Side-chain substitutions in a minibinder against a NUDIX domain

The target was a NUDIX domain-containing protein from Paracoccaceae, and the binder was a 79-residue minibinder. All structures and binding outcomes described here were computed, and none was measured.

Target sequence: MQYGALCWRVKNGRRQILLITSRETGRWVIPKGWPMEDRTPAGAAAQEAWEEAGVRGDVASVPIGSFLYDKVMSRRKNAVVSLRTRVRVFALKVRALEKDYPERKQRRRRWVSCSKAARLVREPDLAALLRAFEDA

Starting binder: QLTESDLSPESREIYRRILQKVVDLLKSGKKQNIIVDPYSSGFASEEDADIANQLYTEGLRRIFLALSKGEPVELNFDK

Computed backbone of the complex, before any changes:
């Protein structure tokens, strides 16, 4: 189980989502990572949003849903080995983006509408969460 | 830090069996995509599946390292 942050803001009366690029493939994803011993699930999601996207904000304690993805563990000559991983998703209202943050050199970040976010992400269940978040 | 002792005895057996299956498949040399899926593997609880999911990150890394060195794969059970 991983924890992910759906980072959002309102700009000009419109809800926007912060997406980041995956380090391995450059695909658009949300910030996410493994549980942290000293943090709640929501706290871990917020910490990943900080490390991967430079996000400061307020994370909700109740998850809004989950999605599955296949994390590539190894690309070998004759095999690709993946670990199917569930991500529990927490909404995070963004107060600020910092310019200097741990993974700034490894990641790009982009504000997009909920509907565009749903078209950009690869995972069907994440896309569904993003579309549903537009109406919330 | 999670270890195998955080799993029920039943789930530890499932966890180890799947790791051994990955080793066997990789040694076969067959062209394939291997998906380790804790959430459809019959773990004793959803919590055990989540623990196993996290444990597989290190367990698979150890397998890949041993195979890249041409060494025997040791599936060490945690203390």
């Amino acid at each position: 189980m991983q924890y992910g942050a759906l980072c959002w803001r309102v700009k000009n009366g419109r809800r926007q989502i912060l997406l980041i690029t995956s380090r391995e493939t450059g695909r658009w994803v949300i910030p996410k990572g493994w549980p942290m011993e000293d943090r709640t699930p929501a706290g871990a999601a917020a910490q990943e949003a900080w490390e991967e996207a430079g996000v400061r904000g307020d994370v909700a304690s109740v998850p809004i849903g989950s999605f599955l993805y296949d994390k590539v563990m190894s690309r070998r000559k004759n095999a690709v080995v993946s670990l199917r991983t569930r991500v529990r998703v927490f909404a995070l209202k963004v107060r600020a983006l910092e310019k200097d943050y741990p993974e700034r050199k490894q990641r790009r970040r982009r504000w997009v509408s909920c509907s565009k976010a749903a078209r950009l992400v690869r995972e069907p269940d994440l896309a569904a969460l993003l579309r549903a978040f537009e109406d919330a | 830090q999670l270890t195998e002792s955080d799993l029920s005895p039943e789930s530890r057996e499932i966890y180890r069996r799947i790791l051994q299956k990955v080793v066997d498949l990789l040694k076969s040399g067959k062209k394939q995509n291997i998906i380790v899926d804790p959430y459809s593997s019959g773990f004793a609880s959803e919590e055990d599946a989540d623990i196993a999911n996290q444990l597989y990150t290190e367990g698979l890394r150890r397998i890949f390292l041993a195979l890249s060195k041409g060494e025997p794969v040791e599936l060490n059970f945690d203390k």

In the starting model, the binder's first strand lay alongside a target strand, with binder Q32, I34 and V36 making backbone hydrogen bonds to the stretch from target N78 to R84. Binder P38 and Y39, in the following loop, rested against target L83, T85 and R86. The binder's second helix covered the neighboring surface, from target M1 and W34 to M73 and V81, while L26 of its first helix touched target R76 and V81.

1. Carrying I to F at position 34 and V to L at position 36, the binder was predicted to bind less well than the starting design. Both strand residues kept their backbone hydrogen bonds, and L36 still met target L83. F34, however, lacked the isoleucine's contact with target V81, which binder L26 also lost. The larger side chains may have fitted the paired strands poorly.

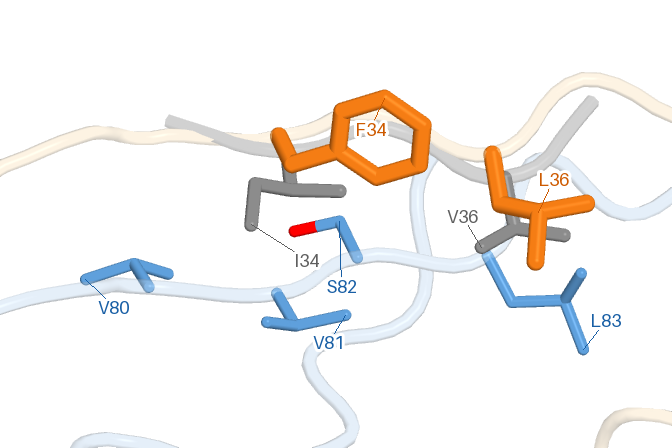
I to F at position 34 and V to L at position 36 near target V80 to L83, with old side chains gray, new ones orange and target residues blue. Throughout, dashed lines are the polar contacts of just the one model drawn; the text goes by what most predictions agree on, which may be fewer bonds.

2. The binder bearing Q to I at position 32 and E to R at position 46 was expected to stick less well than the running best, still the starting design. I32 preserved the backbone bonds to target N78 and V80. In the second helix, R46 pressed a positive charge against target R86, which the glutamate had only grazed, so repulsion was a plausible cause.

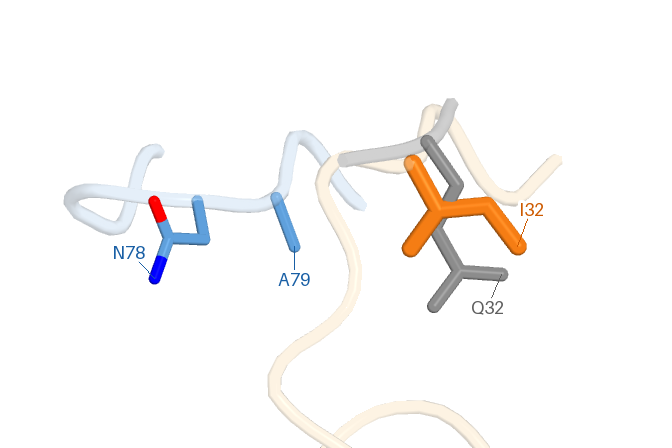
Q to I at position 32, with target N78 and A79.

3. The model suggested that N to D at position 33 and F to Y at position 64 left affinity about where it was. Either strand residue at 33 merely brushed target V80. In the second helix, Y64 gave up target M73 and V81, kept S74 and reached R76, while binder L60 met V81, perhaps in compensation.

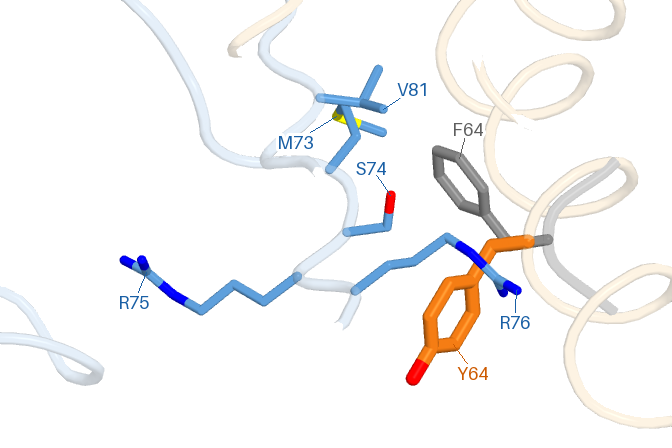
F to Y at position 64, with target M73, S74, R76 and V81.

4. Modeling suggested that, upon N to A at position 33 and N to S at position 53, the binder roughly retained its affinity. A33 remained peripheral. In the second helix, S53 kept a hydrogen bond to the backbone of target R84 but lost the asparagine's contacts with M1, W34 and T85. The contacts did not explain why this cost so little.

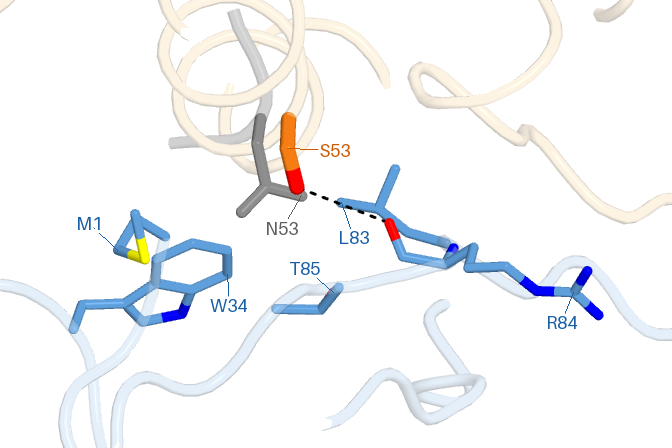
N to S at position 53, with target M1, W34, R84 and T85.

5. In simulations of the complex, the variant with N to E at position 53 and S to D at position 68 was predicted to bind more favorably than the running best. E53 hydrogen-bonded to the backbone of target M1 and R86, instead of M1 and R84, and lay against L83 and T85. Farther along the helix, D68 formed a salt bridge with target R76, which the serine had hardly reached. Added acids probably suited this arginine-rich surface, although their effects could not be separated. This candidate became the running best.

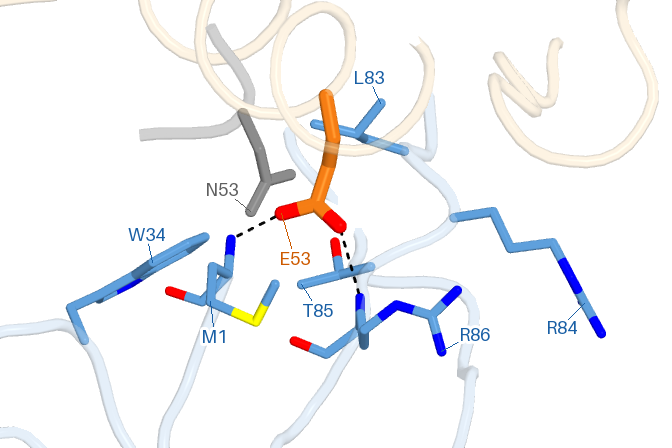
N to E at position 53, with target M1 and L83 to R86.

6. With K to Y at position 30 and D to E at position 68, predicted binding was impaired relative to the running best. The loop residue at 30 only skimmed the target in either form, though nearby binder G29 and Q32 lost their hydrogen bonds to target N78. E68 lost the salt bridge with target R76, suggesting that side-chain length mattered there as well as charge.

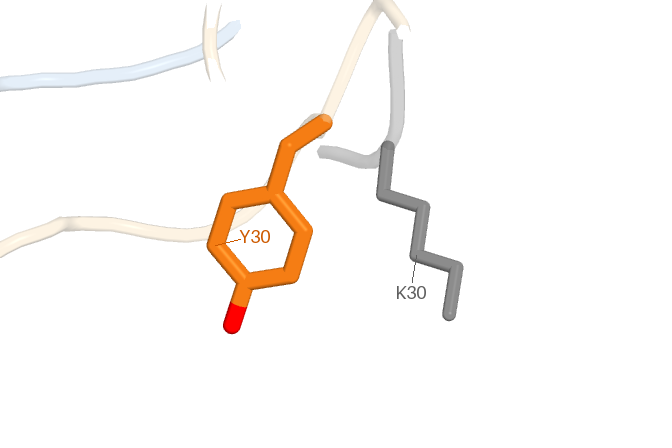
K to Y at position 30, with no target residue close enough to be drawn.

7. The binder bearing N to K at position 33 and E to H at position 53 was predicted to stick about as well as the running best. K33 stayed marginal. H53 kept the bond to the backbone of target M1, lost that to R86, and gained a hydrogen bond to T85 and contact with W34. These gains may have offset the loss of salt bridges from binder E46 and D50 to target R86.

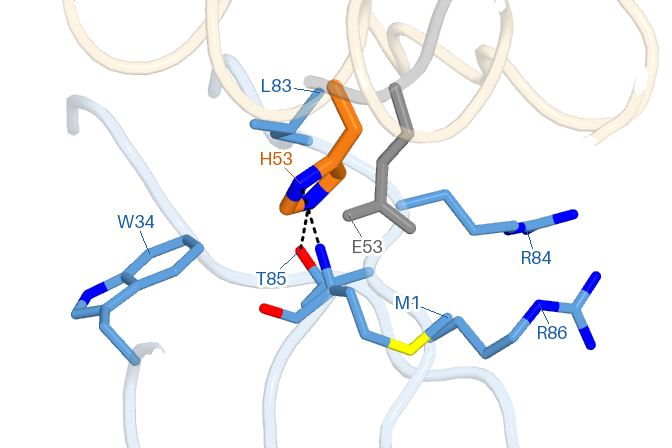
E to H at position 53, with target M1, W34, L83, T85 and R86.

8. The model suggested that I to H at position 35 and D to E at position 50 raised affinity. On the strand, H35 hydrogen-bonded to target S82, which the isoleucine had only brushed. In the second helix, D50 had paired with target R86, whereas E50 bridged both R86 and R88 and touched M1, presumably through its longer reach. Either substitution could have supplied the gain, and both entered the new running best.

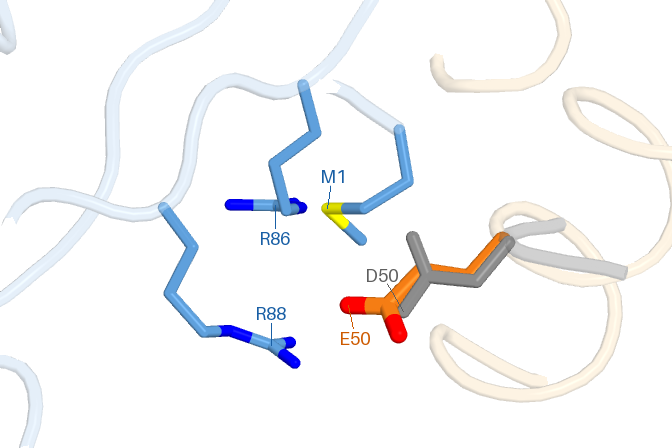
D to E at position 50, with target M1, R86 and R88.

9. Modeling suggested that, upon G to Y at position 29 and E to R at position 53, the binder lost a great deal of affinity. Y29 lacked the loop glycine's backbone hydrogen bond to target N78. R53 lay against target W34, L83 and T85 without the glutamate's hydrogen bonds, and binder E50 lost its salt bridges. A positive charge near the target's arginines probably disturbed that network, though the bulky tyrosine may also have contributed.

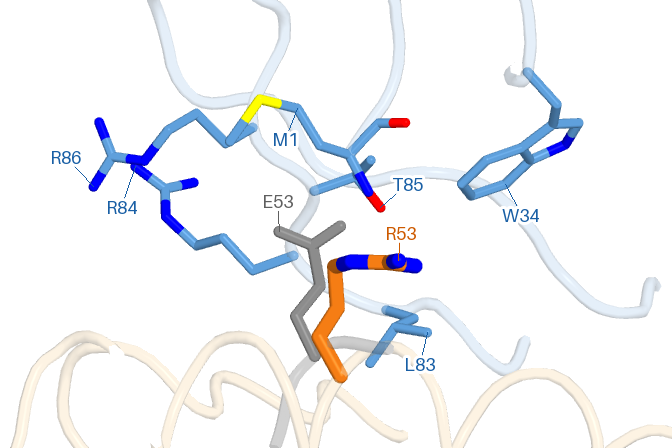
E to R at position 53, with target M1, W34 and L83 to R86.

10. In simulations, the variant with E to R at position 50 and L to N at position 67 was computed to bind less favorably than the running best. N67, in the second helix, kept the leucine's contact with target R76 and added a hydrogen bond to it. R50 forfeited the salt bridges to target R86 and R88, making the charge reversal the likelier cause.

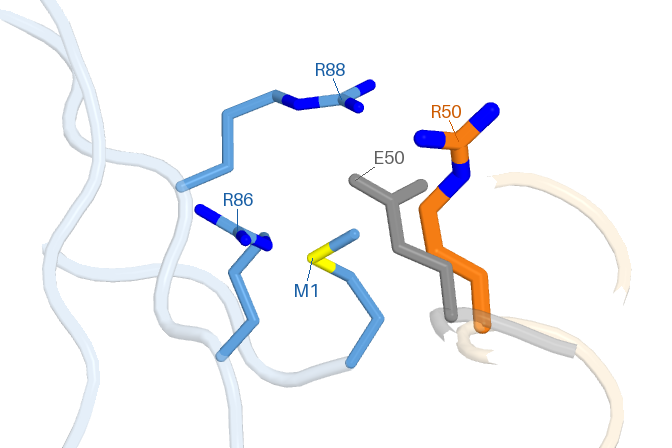
E to R at position 50, with target M1, R86 and R88.

11. Carrying I to L at position 34 and L to R at position 67, the binder was weaker in predicted binding than the running best. Like phenylalanine earlier, L34 kept the strand pairing but lost target V81, hinting that the shape of isoleucine mattered. R67 gained a hydrogen bond to target S74 but placed a like charge beside R76.

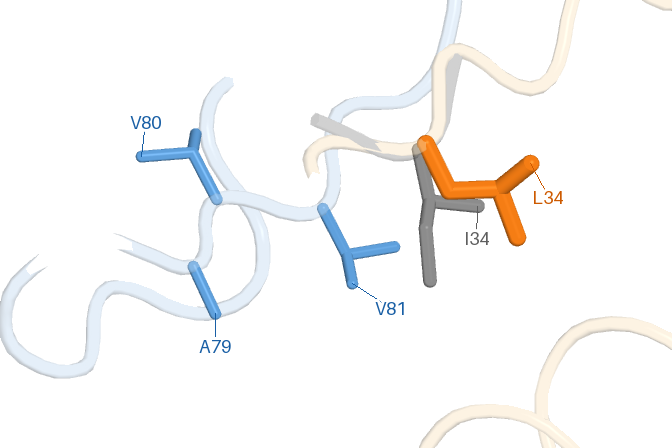
I to L at position 34, with target A79, V80 and V81.

12. The binder bearing N to L at position 33 and I to S at position 34 was expected to hold the target less well than the running best. L33 made fuller contact with target V80 than the asparagine had. S34 retained the backbone bonds but no longer touched target V81. Since position 33 had tolerated varied side chains, that lost hydrophobic contact was the more probable cause.

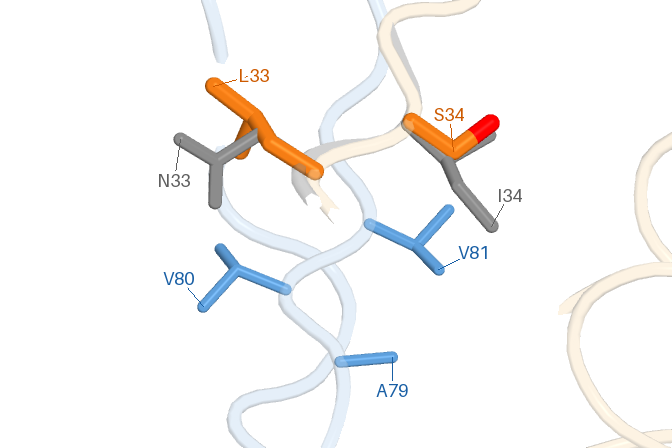
N to L at position 33 and I to S at position 34, with target A79, V80 and V81.

13. The model suggested that L to N at position 26 and E to S at position 53 left affinity far lower than before. S53 lost the glutamate's hydrogen bonds and its close fit against target L83 and T85. Position 26 had little target contact before or after. Serine at 53 had been tolerated in the starting design, so the drop may have reflected the changed surroundings, or a role for leucine in supporting the binder's fold.

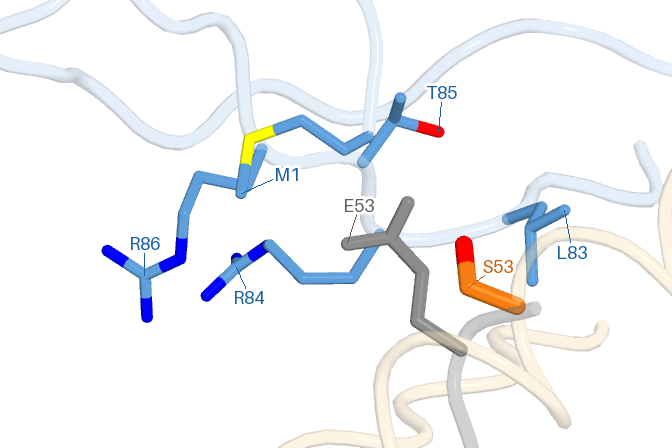
E to S at position 53, with target M1 and L83 to R86.

14. Modeling suggested that, upon E to L at position 53 and Q to Y at position 54, the binder lost affinity. L53 touched target W34 and L83, but its side chain could not form hydrogen bonds, and Y54 lost the glutamine's contact with target M1. The salt bridges from binder E46 and E50 also disappeared. Hydrophobic contact apparently could not replace this polar network.

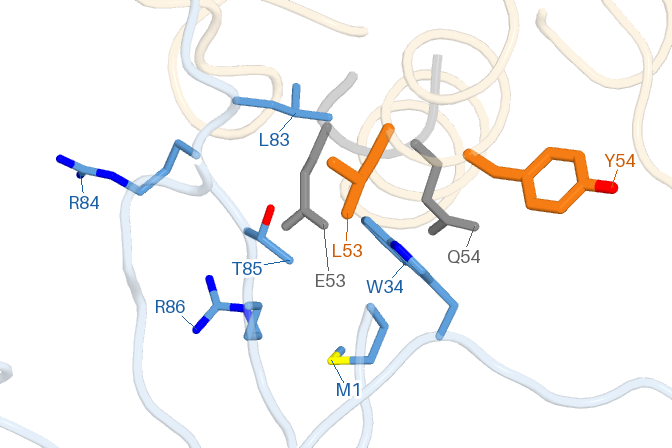
E to L at position 53 and Q to Y at position 54, with target M1, W34 and L83 to R86.

15. In simulations, the variant with P to T at position 38 and E to A at position 50 was predicted to bind less favorably than the running best. Neither new residue kept a stable contact with the target. The loop proline had rested on target L83, and the glutamate had engaged M1, R86 and R88, so either loss could have been responsible.

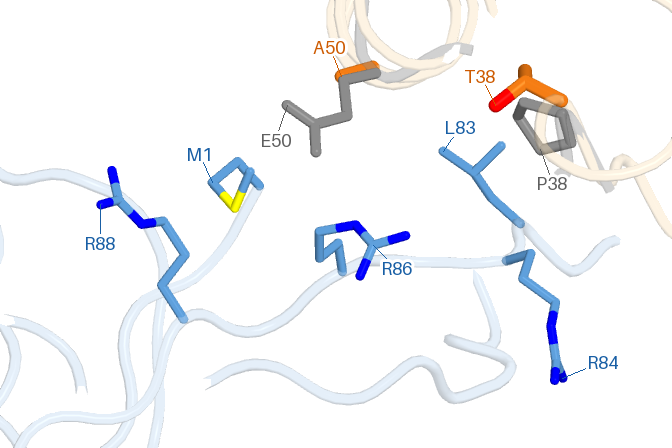
P to T at position 38 and E to A at position 50, with target M1, L83, R86 and R88.

16. With G to A at position 29 and E to D at position 46, predicted binding was essentially unchanged from the running best. A29 lost the backbone bond to target N78, although binder K31 came to rest against that residue. The shorter D46 lost its salt bridge to target R86. Both lost interactions therefore seemed dispensable.

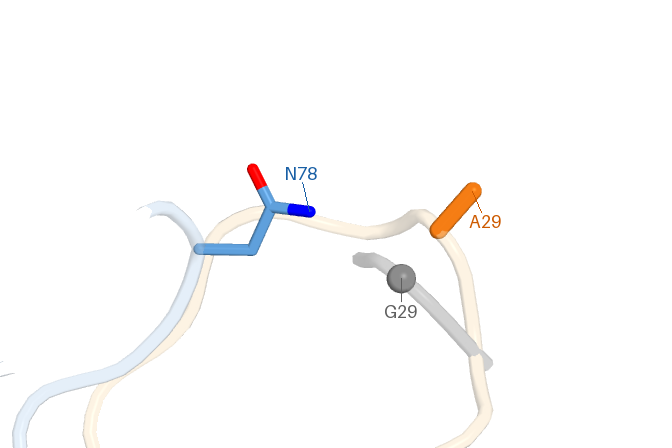
G to A at position 29, with target N78.

17. The binder bearing L to A at position 26 and H to E at position 35 was predicted to stick less well than the running best. E35 lost the histidine's hydrogen bond to target S82, and binder E50 lost target R88. Position 26 again changed little at the interface, so any cost from removing the leucine was probably indirect.

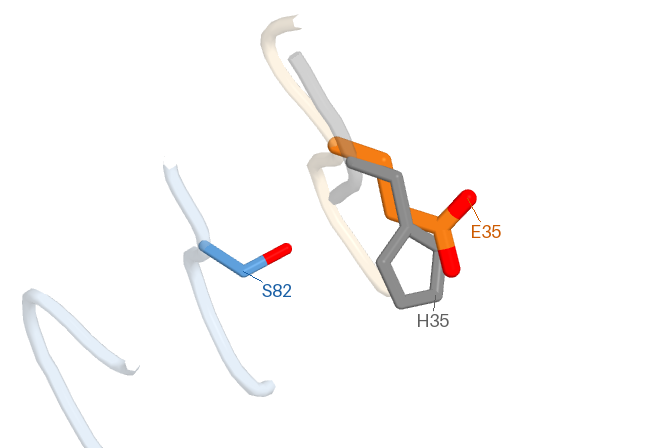
H to E at position 35, with target S82.

The best design overall was candidate 8, which combined I to H at position 35, D to E at 50, N to E at 53 and S to D at 68. Its interface was modeled with confidence, and its predicted binding was far better than that of the starting design.

Final binder: QLTESDLSPESREIYRRILQKVVDLLKSGKKQNIHVDPYSSGFASEEDAEIAEQLYTEGLRRIFLALDKGEPVELNFDK

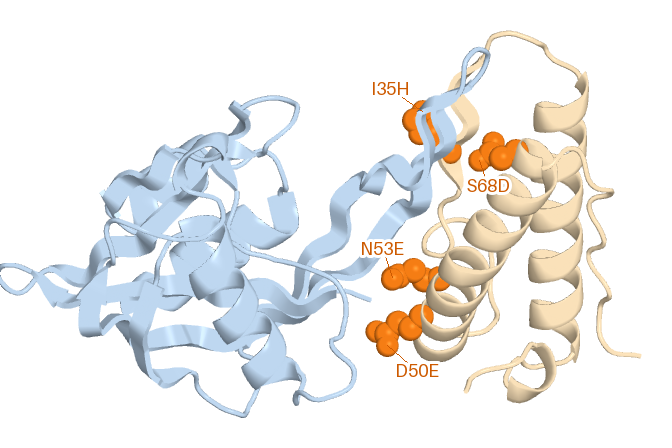
The whole final complex, with the target pale blue, the binder pale orange and side chains that differ from the start as orange spheres.

Because substitutions came in pairs, the preferences of single positions remained inferences. The predictions favored a binder strand paired with target N78 to R84 through positions 32, 34 and 36, with isoleucine at 34 against target V81 and histidine at 35 bonded to target S82. Binder V36, P38 and Y56 covered target L83, while L60 and F64 added hydrophobic contact with target V81. Along the second helix, the predictions favored glutamate at 50 for target R86 and R88, aspartate at 68 for target R76, and glutamate or histidine at 53, bonded to the backbone of target M1. Binder position 33 was permissive, and tyrosine at 64 was tolerated.

The predictions disfavored candidates that placed arginine at binder positions 46, 50, 53 or 67, close to the target's own arginines. They also went against candidates that replaced binder I34 or L26, removed the acid at 50, put leucine at 53, or lengthened the acid at 68.